Side-chain swaps in a minibinder against a Chloroflexota cyclase

The target, a cyclase from a Chloroflexota bacterium (possibly just one domain of it): MVKVIVQHRVIDYDRWLPVFTDHESVRRRHGAIGHSISREIADRNSVVIVNEFATVDGARAFSQDPSLPAAMAAGGVDGVPHVWIADDAETRTY

The starting binder, a helical design of 94 residues: GKEEKEEKAERIIEAFPELHERIMELLEEIAEGFSEEQKDEIYNKLLEFNQFVFELLRKIRREGGVDAEELIEELREKAQELIREIYEIYRRSR

Folding the sequences together gives this model.
């Protein structure tokens, strides 16, 4: 599994979420198989998204998709996103 | 006003995918010679280009006096720089 982990602030989470949801077709076109959204406890407008991809090539293609700048602007993303592309090394449930 | 900012932003949103497509066409023509390391380097540069475009859109929204033609020229110059960097990588692989 390959993850694209994104952290950025948004002006308004409730404004951002529908835009993120509407962009799902782009993620799926590149082979995304799921995601999670976490909101930072100390800053509810700091959002961490973990997208899961089947391949590194799909993760790369998604991360530079030309629709992303417009989608982020429409969603009120407030600052340069931090992006990591990483393989799973270990997953455990306690 | 707001309508002027939306018109300027729309010009960037329309121009960027066209430039991105030209870059992807170039990559398709020369990609067979790239190692995985070179692919990673190229996709990191494409990600930086996306972030540059996102910052242009943020600048328009935050600053009312921004000249849209100047920003479009900056976009084109950044795309040309990216194309030159891709050729540098291609030349190194030969």
């Amino acid at each position: 599994m390959v993850k694209v982990i994104v952290q950025h602030r948004v002006i308004d989470y409730d404004r951002w979420l529908p835009v993120f949801t509407d962009h799902e077709s782009v993620r799926r076109r590149h082979g995304a198989i799921g995601h999670s959204i976490s909101r930072e406890i100390a800053d509810r407008n700091s959002v961490v998204i973990v997208n899961e991809f089947a391949t590194v090539d799909g993760a790369r293609a998604f991360s530079q998709d030309p629709s992303l700048p417009a989608a982020m602007a429409a969603g009120g993303v407030d600052g340069v996103p931090h992006v990591w592309i990483a393989d799973d090394a270990e997953t455990r449930t306690y | 006003g707001k309508e002027e900012k939306e018109e300027k932003a729309e010009r960037i949103i329309e121009a960027f995918p066209e430039l991105h497509e030209r870059i992807m066409e170039l990559l398709e023509e020369i990609a067979e010679g790239f190692s995985e390391e070179q692919k990673d380097e190229i996709y990191n540069k494409l990600l930086e280009f996306n972030q540059f475009v996102f910052e242009l859109l943020r600048k328009i929204r935050r600053e009312g006096g921004v000249d849209a033609e100047e920003l479009i020229e900056e976009l084109r110059e950044k795309a040309q720089e990216l194309i030159r960097e891709i050729y540098e990588i291609y030349r190194r692989s030969r």

The site runs along the target's helices and loops from V56 to P81, plus strand residues V83 and I85. It has a polar end around target R60 and Q64 and a greasier stretch around P69, M72 and A73. The binder lays its second helix along this surface, while its first helix reaches target Q64, P66, P69 and A70.

Every structure and outcome here is a computed prediction, and none has been checked by experiment. Each variant is built on, and compared with, the best design so far, which I call the incumbent. Swaps are always in the binder.

The first variant combines I13W, Y43D and F54Y. Of the two designs, the incumbent is predicted to be the better binder by far. The variant has no reliable pose. Originally, binder I13 rests on target A70, Y43 on target R60 and Q64, and F54 on the patch around target M72. Added bulk, a new charge or a buried hydroxyl could each be responsible, and they can't be separated here.

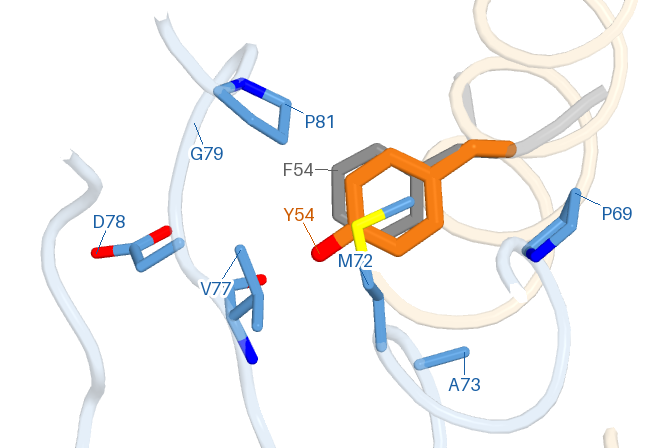
F54Y laid onto the earlier pose near target P69, M72, A73 and V77, with the old side chain gray, the new one orange and target residues blue. In every panel, a dashed line is a polar contact in that particular model; the discussion ignores those that don't recur across predictions.

In the E55K variant, the binder's predicted hold on the target is about unchanged. Lysine leans on target V80 just as glutamate does, and binder Q51 now touches V80 too. Charge seems to matter little at this spot.

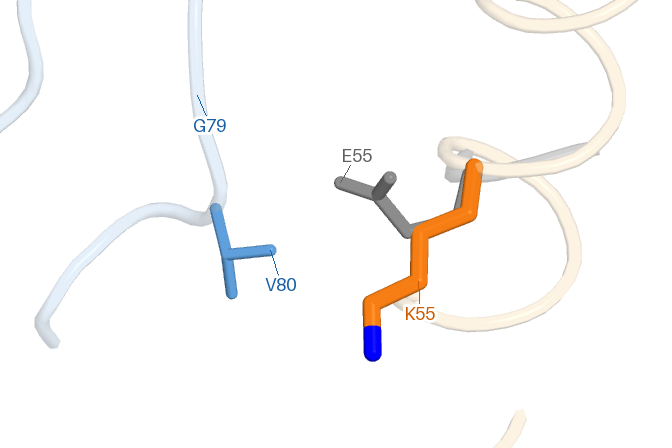
E55K beside target G79 and V80.

Taken on its own, K39A appears to strongly disfavor binding in the prediction. Lysine's long side chain lies against target R60, and with alanine no trustworthy pose emerges. Despite the like charges, that packing may help seat the arginine, which forms salt bridges with binder E36 and D40.

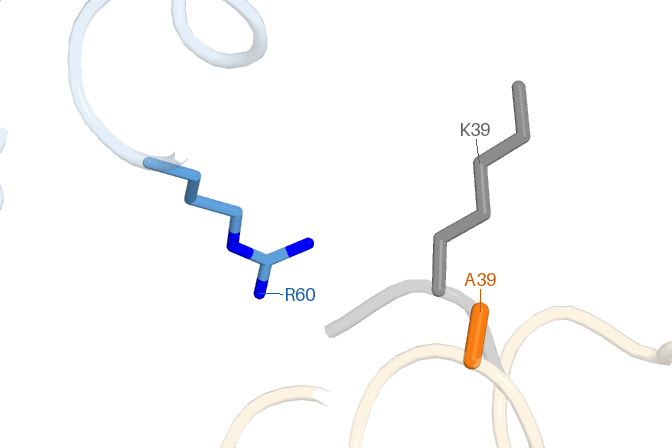
K39A beside target R60.

Between the incumbent and the N50Y variant, the incumbent is computed to bind far better. Asparagine hydrogen-bonds to the backbone of target Q64 and D65 and fits against Q64 and P69. Tyrosine yields no dependable pose, probably because a large ring can't reproduce those close polar contacts.

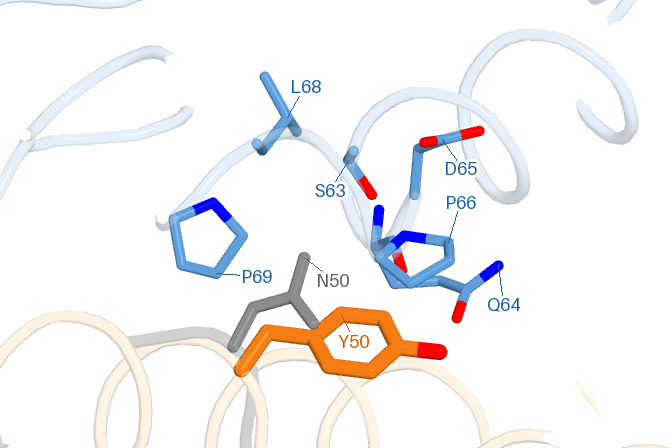
N50Y laid onto the earlier pose near target Q64, D65 and P69.

In the V53L variant, the modelled hold on the target is much weaker. Valine sits against target P69, and leucine leaves the complex without a convincing pose. Both are hydrophobic, so I suspect the space is too tight for the longer side chain.

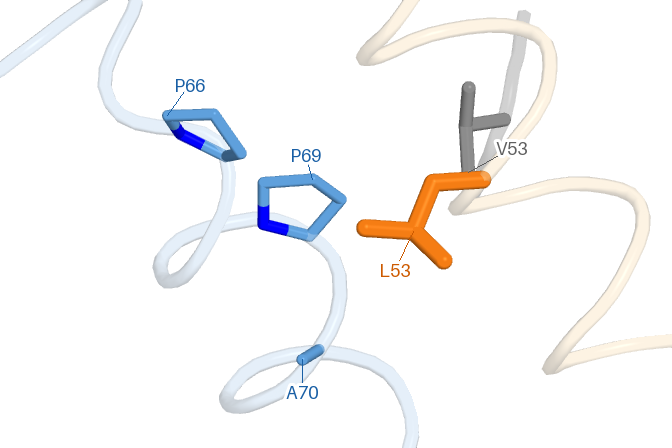
V53L beside target P66, P69 and A70.

On its own, F16H is predicted to favor binding. Histidine keeps phenylalanine's packing on target P66 and P69 and adds a hydrogen bond to the P66 backbone, while binder H20 gains packing on target Q64. A ring that can both cover prolines and donate to a carbonyl plausibly suits this spot. The variant becomes the incumbent.

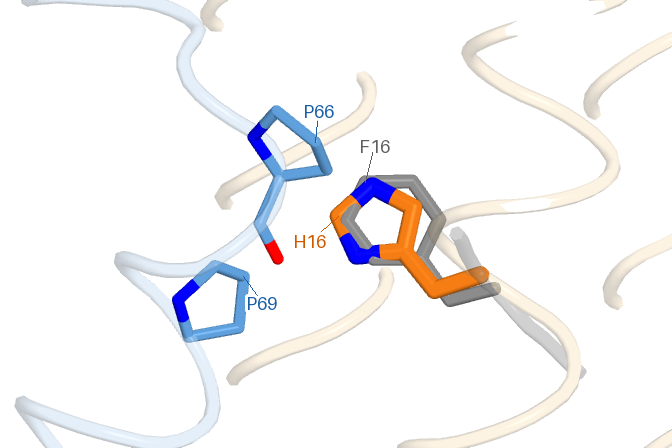
F16H beside target P66 and P69.

Next come E21A, Y43M and E55G together. Neither this variant nor the incumbent is predicted to be the clearly better binder. Binder position 21 has no steady target contact either way, M43 keeps target R60 but lets go of Q64, and G55 gives up target V80. Binder R61 gains a hydrogen bond to the target V77 backbone as H20 loses its bond to the Q64 backbone. Gains and losses may cancel, and the incumbent stays.

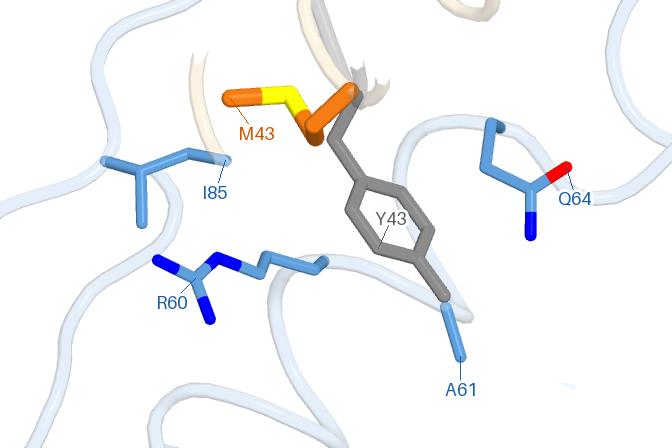
Y43M beside target R60, Q64 and I85.

With I89V, the computed hold is essentially the same. This position is on the binder's third helix, and neither residue makes steady contact with the target. Binder H20 again loses its bond to the target Q64 backbone, at no evident cost.

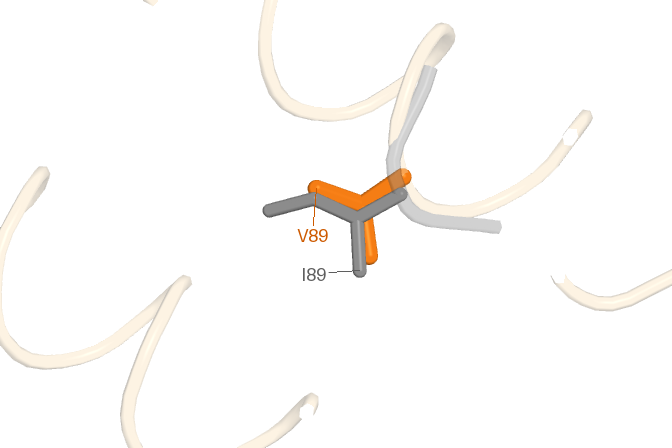
I89V, with no target residue near enough to draw.

By itself, Y43W appears binding-neutral in the model. Tryptophan keeps target R60, trades Q64 for S63, V83 and I85, and hydrogen-bonds to S63. There is evidently room for a big ring, but the wider footprint doesn't earn it a place in the incumbent.

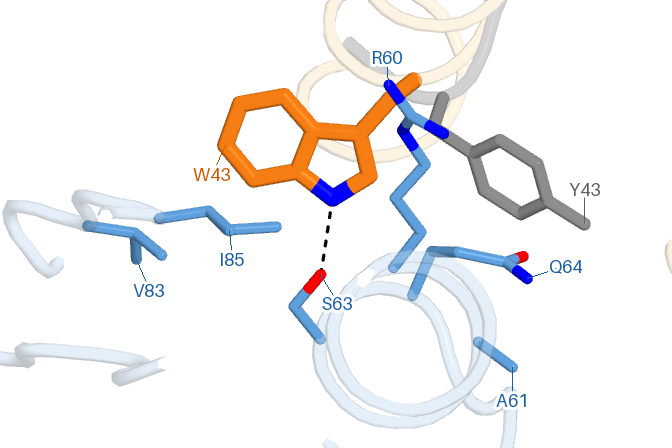
Y43W beside target R60, S63, V83 and I85.

Set against the H20L variant, the incumbent is the far better predicted binder. Histidine hydrogen-bonds to both the side chain and backbone of target Q64 and packs on Q64 and P66. Leucine keeps only P66. A purely greasy side chain may be a poor neighbor for the glutamine.

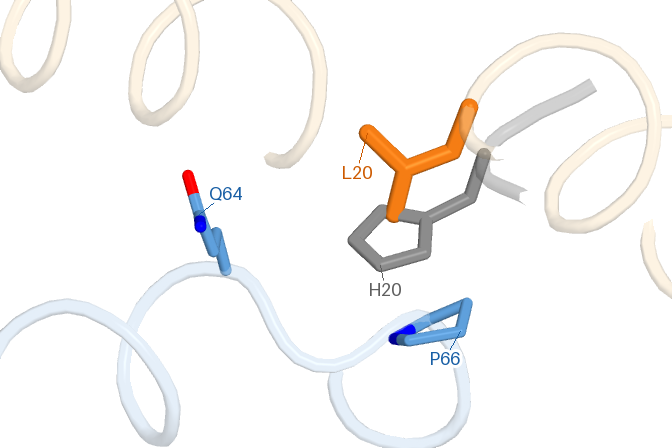
H20L beside target Q64 and P66.

In the variant carrying E36D, L47I and F54M, the predicted hold is much weaker. No credible pose is found. In the incumbent, E36 pairs with target R60, L47 touches target V83, and F54 covers the hydrophobic patch. A shorter acid, a β-branched side chain and a lost ring are all suspects.

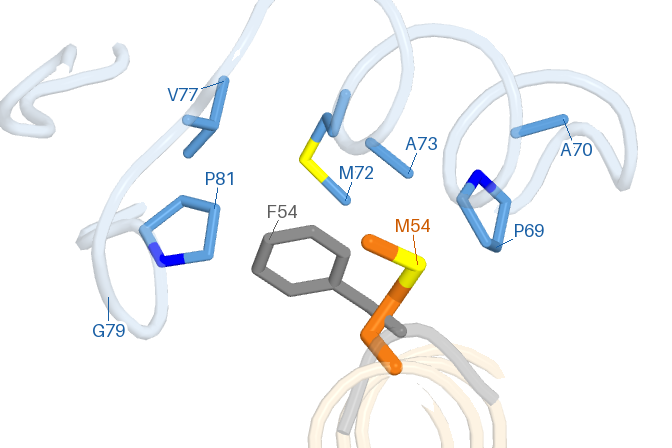
F54M laid onto the earlier pose near target P69, M72, A73 and V77.

Taken as a set, K45L, L46G and A68I are computed to disfavor binding heavily. Binder positions 45 and 68 have no steady target contact before or after. L46 packs on target Q64, which glycine only grazes, and binder H20 loses its contacts with Q64 as well. Exposing that glutamine may hurt, but glycine also destabilizes helices, and the other swaps could disturb the fold.

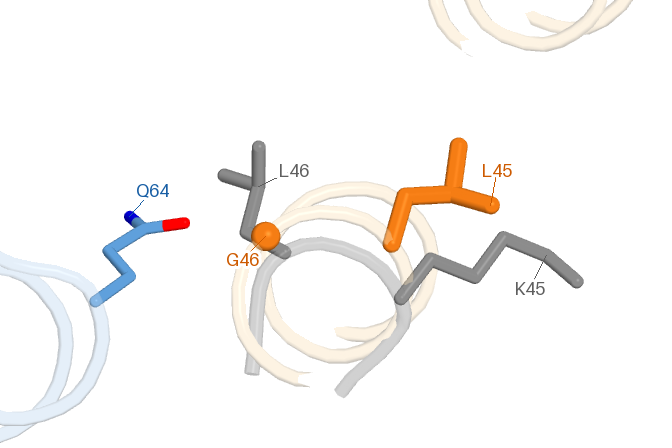
L46G and K45L, with target Q64.

Of the incumbent and the L47M variant, the variant is predicted to bind better. Leucine touches target V83, whereas methionine lies against S63 and Q64. The flexible, unbranched chain presumably fits the target helix well enough to outweigh losing binder Q51's hydrogen bond to the target P81 backbone. L47M joins F16H in the incumbent.

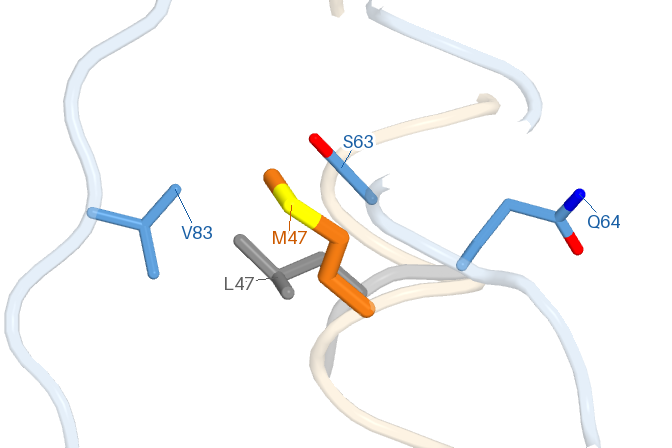
L47M beside target S63, Q64 and V83.

In the N50K variant, the expected hold is far weaker. As with tyrosine, there is no reliable pose. Lysine can donate hydrogen bonds, but it is long and charged, which suggests that the backbone of target Q64 and D65 needs asparagine's compact amide.

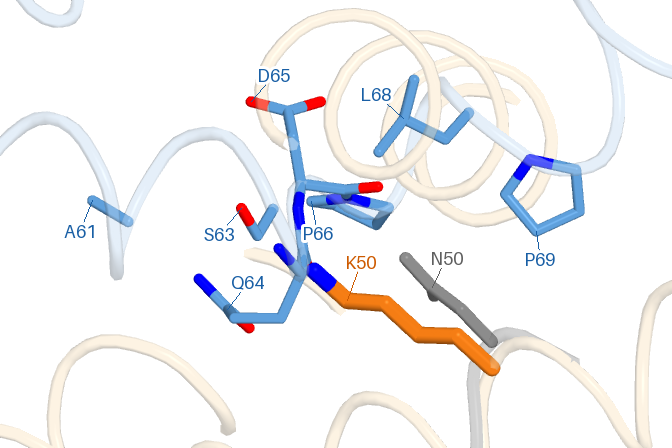
N50K laid onto the earlier pose near target Q64, D65 and P69.

Alone, F54W looks neutral for predicted binding. Tryptophan stays on target M72, A73 and V77, leaves P69 and hydrogen-bonds to the G79 backbone. Meanwhile binder L57 comes off target A73, and binder R58 loses its salt bridge with target D78. It looks like an even trade, and phenylalanine stays.

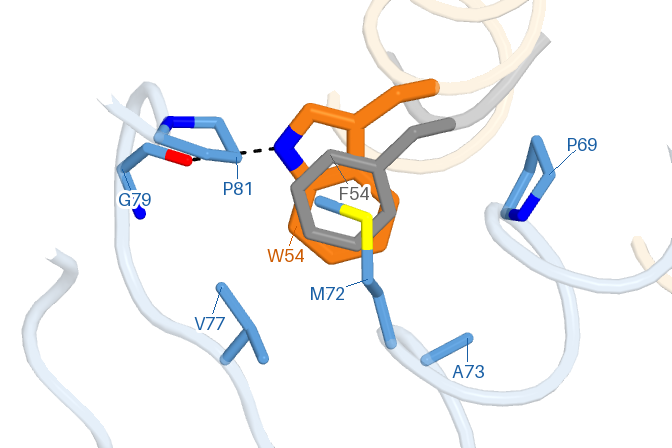
F54W beside target M72, A73, V77 and G79.

Between the incumbent and the H20N variant, the prediction favors the incumbent by a wide margin. Asparagine still hydrogen-bonds to target Q64 and touches P66, but loses the backbone bond and packing on Q64, and binder K39 slips off target R60. Since leucine also fares badly, polarity alone can't be the explanation, and histidine's ring shape may matter.

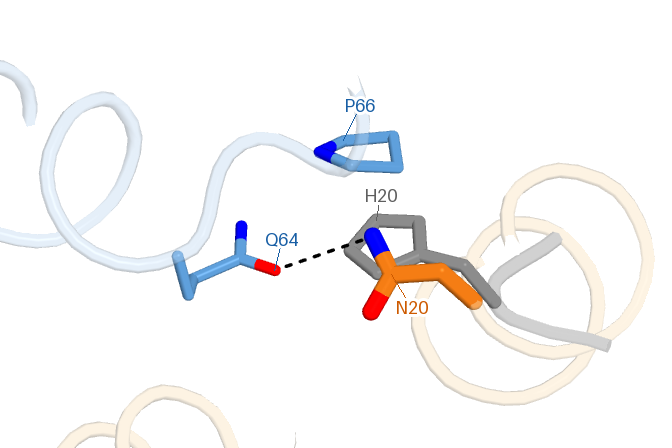
H20N beside target Q64 and P66.

With Y43M, Q51L and R58K together, the modelled hold is about the same. M43 packs on target R60 and I85 in place of R60 and Q64, L51 shifts from target V80 to P81, and K58 only brushes the target loop, without the D78 salt bridge. Binder H20 also loses its hydrogen bonds to target Q64, so those bonds don't account well for the earlier results at position 20. The incumbent stays.

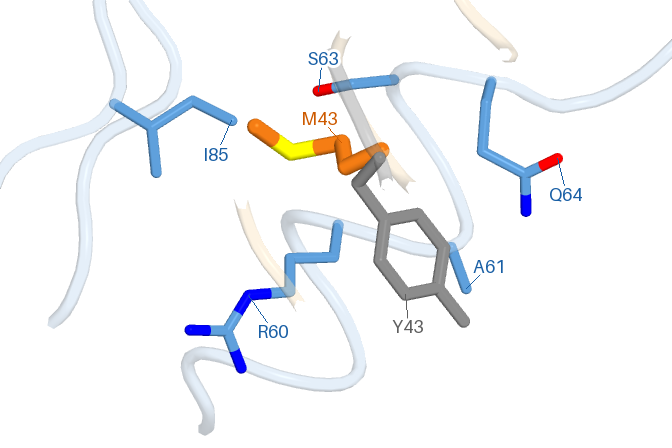
Y43M beside target R60, Q64 and I85.

Taken alone, Y43R is predicted to work strongly against binding. Arginine still touches target R60 but loses Q64, as does the packing from binder N50. Methionine and tryptophan also give up Q64 in variants that hold their ground, so the likelier problem is another positive charge beside target R60.

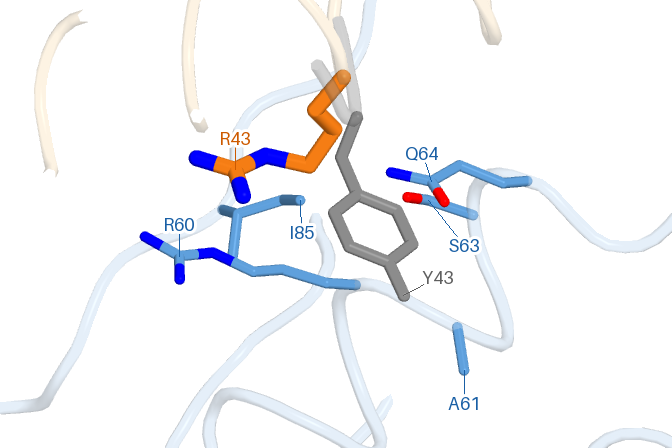
Y43R beside target R60, Q64 and I85.

Another variant combines P17Y, Y43M and L46M. Of the two designs, the variant is the better predicted binder. Binder P17 hardly reaches target P66, while tyrosine packs on P66 and S67. M43 lies across target R60, S63 and I85, M46 keeps leucine's contact with target Q64, and binder M47 picks up target V83. Binder H20 loses its Q64 contacts, so broader packing may be compensating. No swap can be credited individually, and all three are kept.

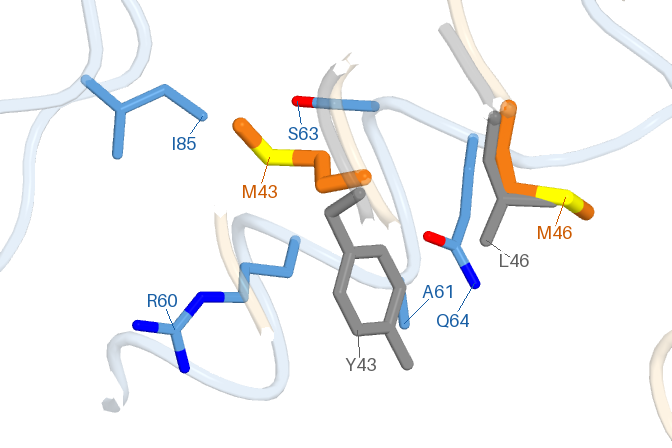
Y43M and L46M beside target R60, S63, Q64 and I85.

That makes the overall best the design carrying F16H, P17Y, Y43M, L46M and L47M. It has a confidently modelled interface and is predicted to bind far better than the start.

Its sequence: GKEEKEEKAERIIEAHYELHERIMELLEEIAEGFSEEQKDEIMNKMMEFNQFVFELLRKIRREGGVDAEELIEELREKAQELIREIYEIYRRSR

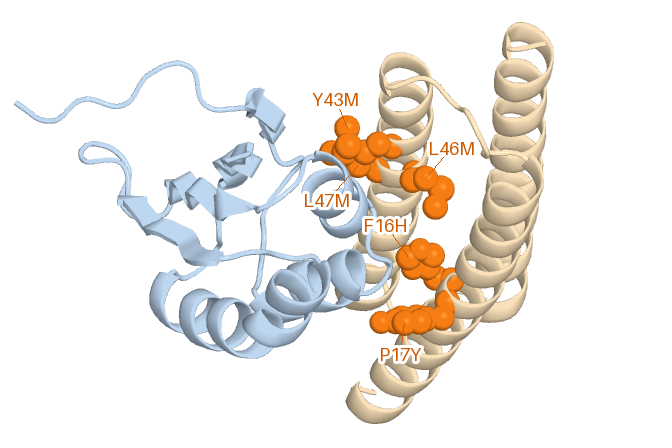
The final complex, with the target pale blue, the binder pale orange and side chains that differ from the start as orange spheres.

So what does this target want? Around target R60, the predictions favor keeping the long K39, which also pairs with target D57 in the final design, along with the acids E36 and D40, though neither acid is tested alone. Binder position 43 takes a large uncharged residue such as tyrosine, tryptophan or methionine. Against target S63 and Q64, they favor methionine at binder 47, leucine or methionine at 46, and asparagine at 50 to meet the backbone.

Over target P66 and P69, the predictions favor histidine at binder 16 and 20 and a compact valine at 53, with tyrosine at 17 as part of a successful combination. The patch around target M72, A73 and V77 accepts phenylalanine or tryptophan at binder 54. Binder positions 55 and 89 look forgiving, and the salt bridge to target D78 seems dispensable.

The predictions argue against alanine at binder 39, arginine at 43, long or bulky replacements at 50, leucine at 53, and leucine or asparagine at 20. Extra contacts don't guarantee a better predicted binder here, and a side chain's fit to its particular spot seems to count for more.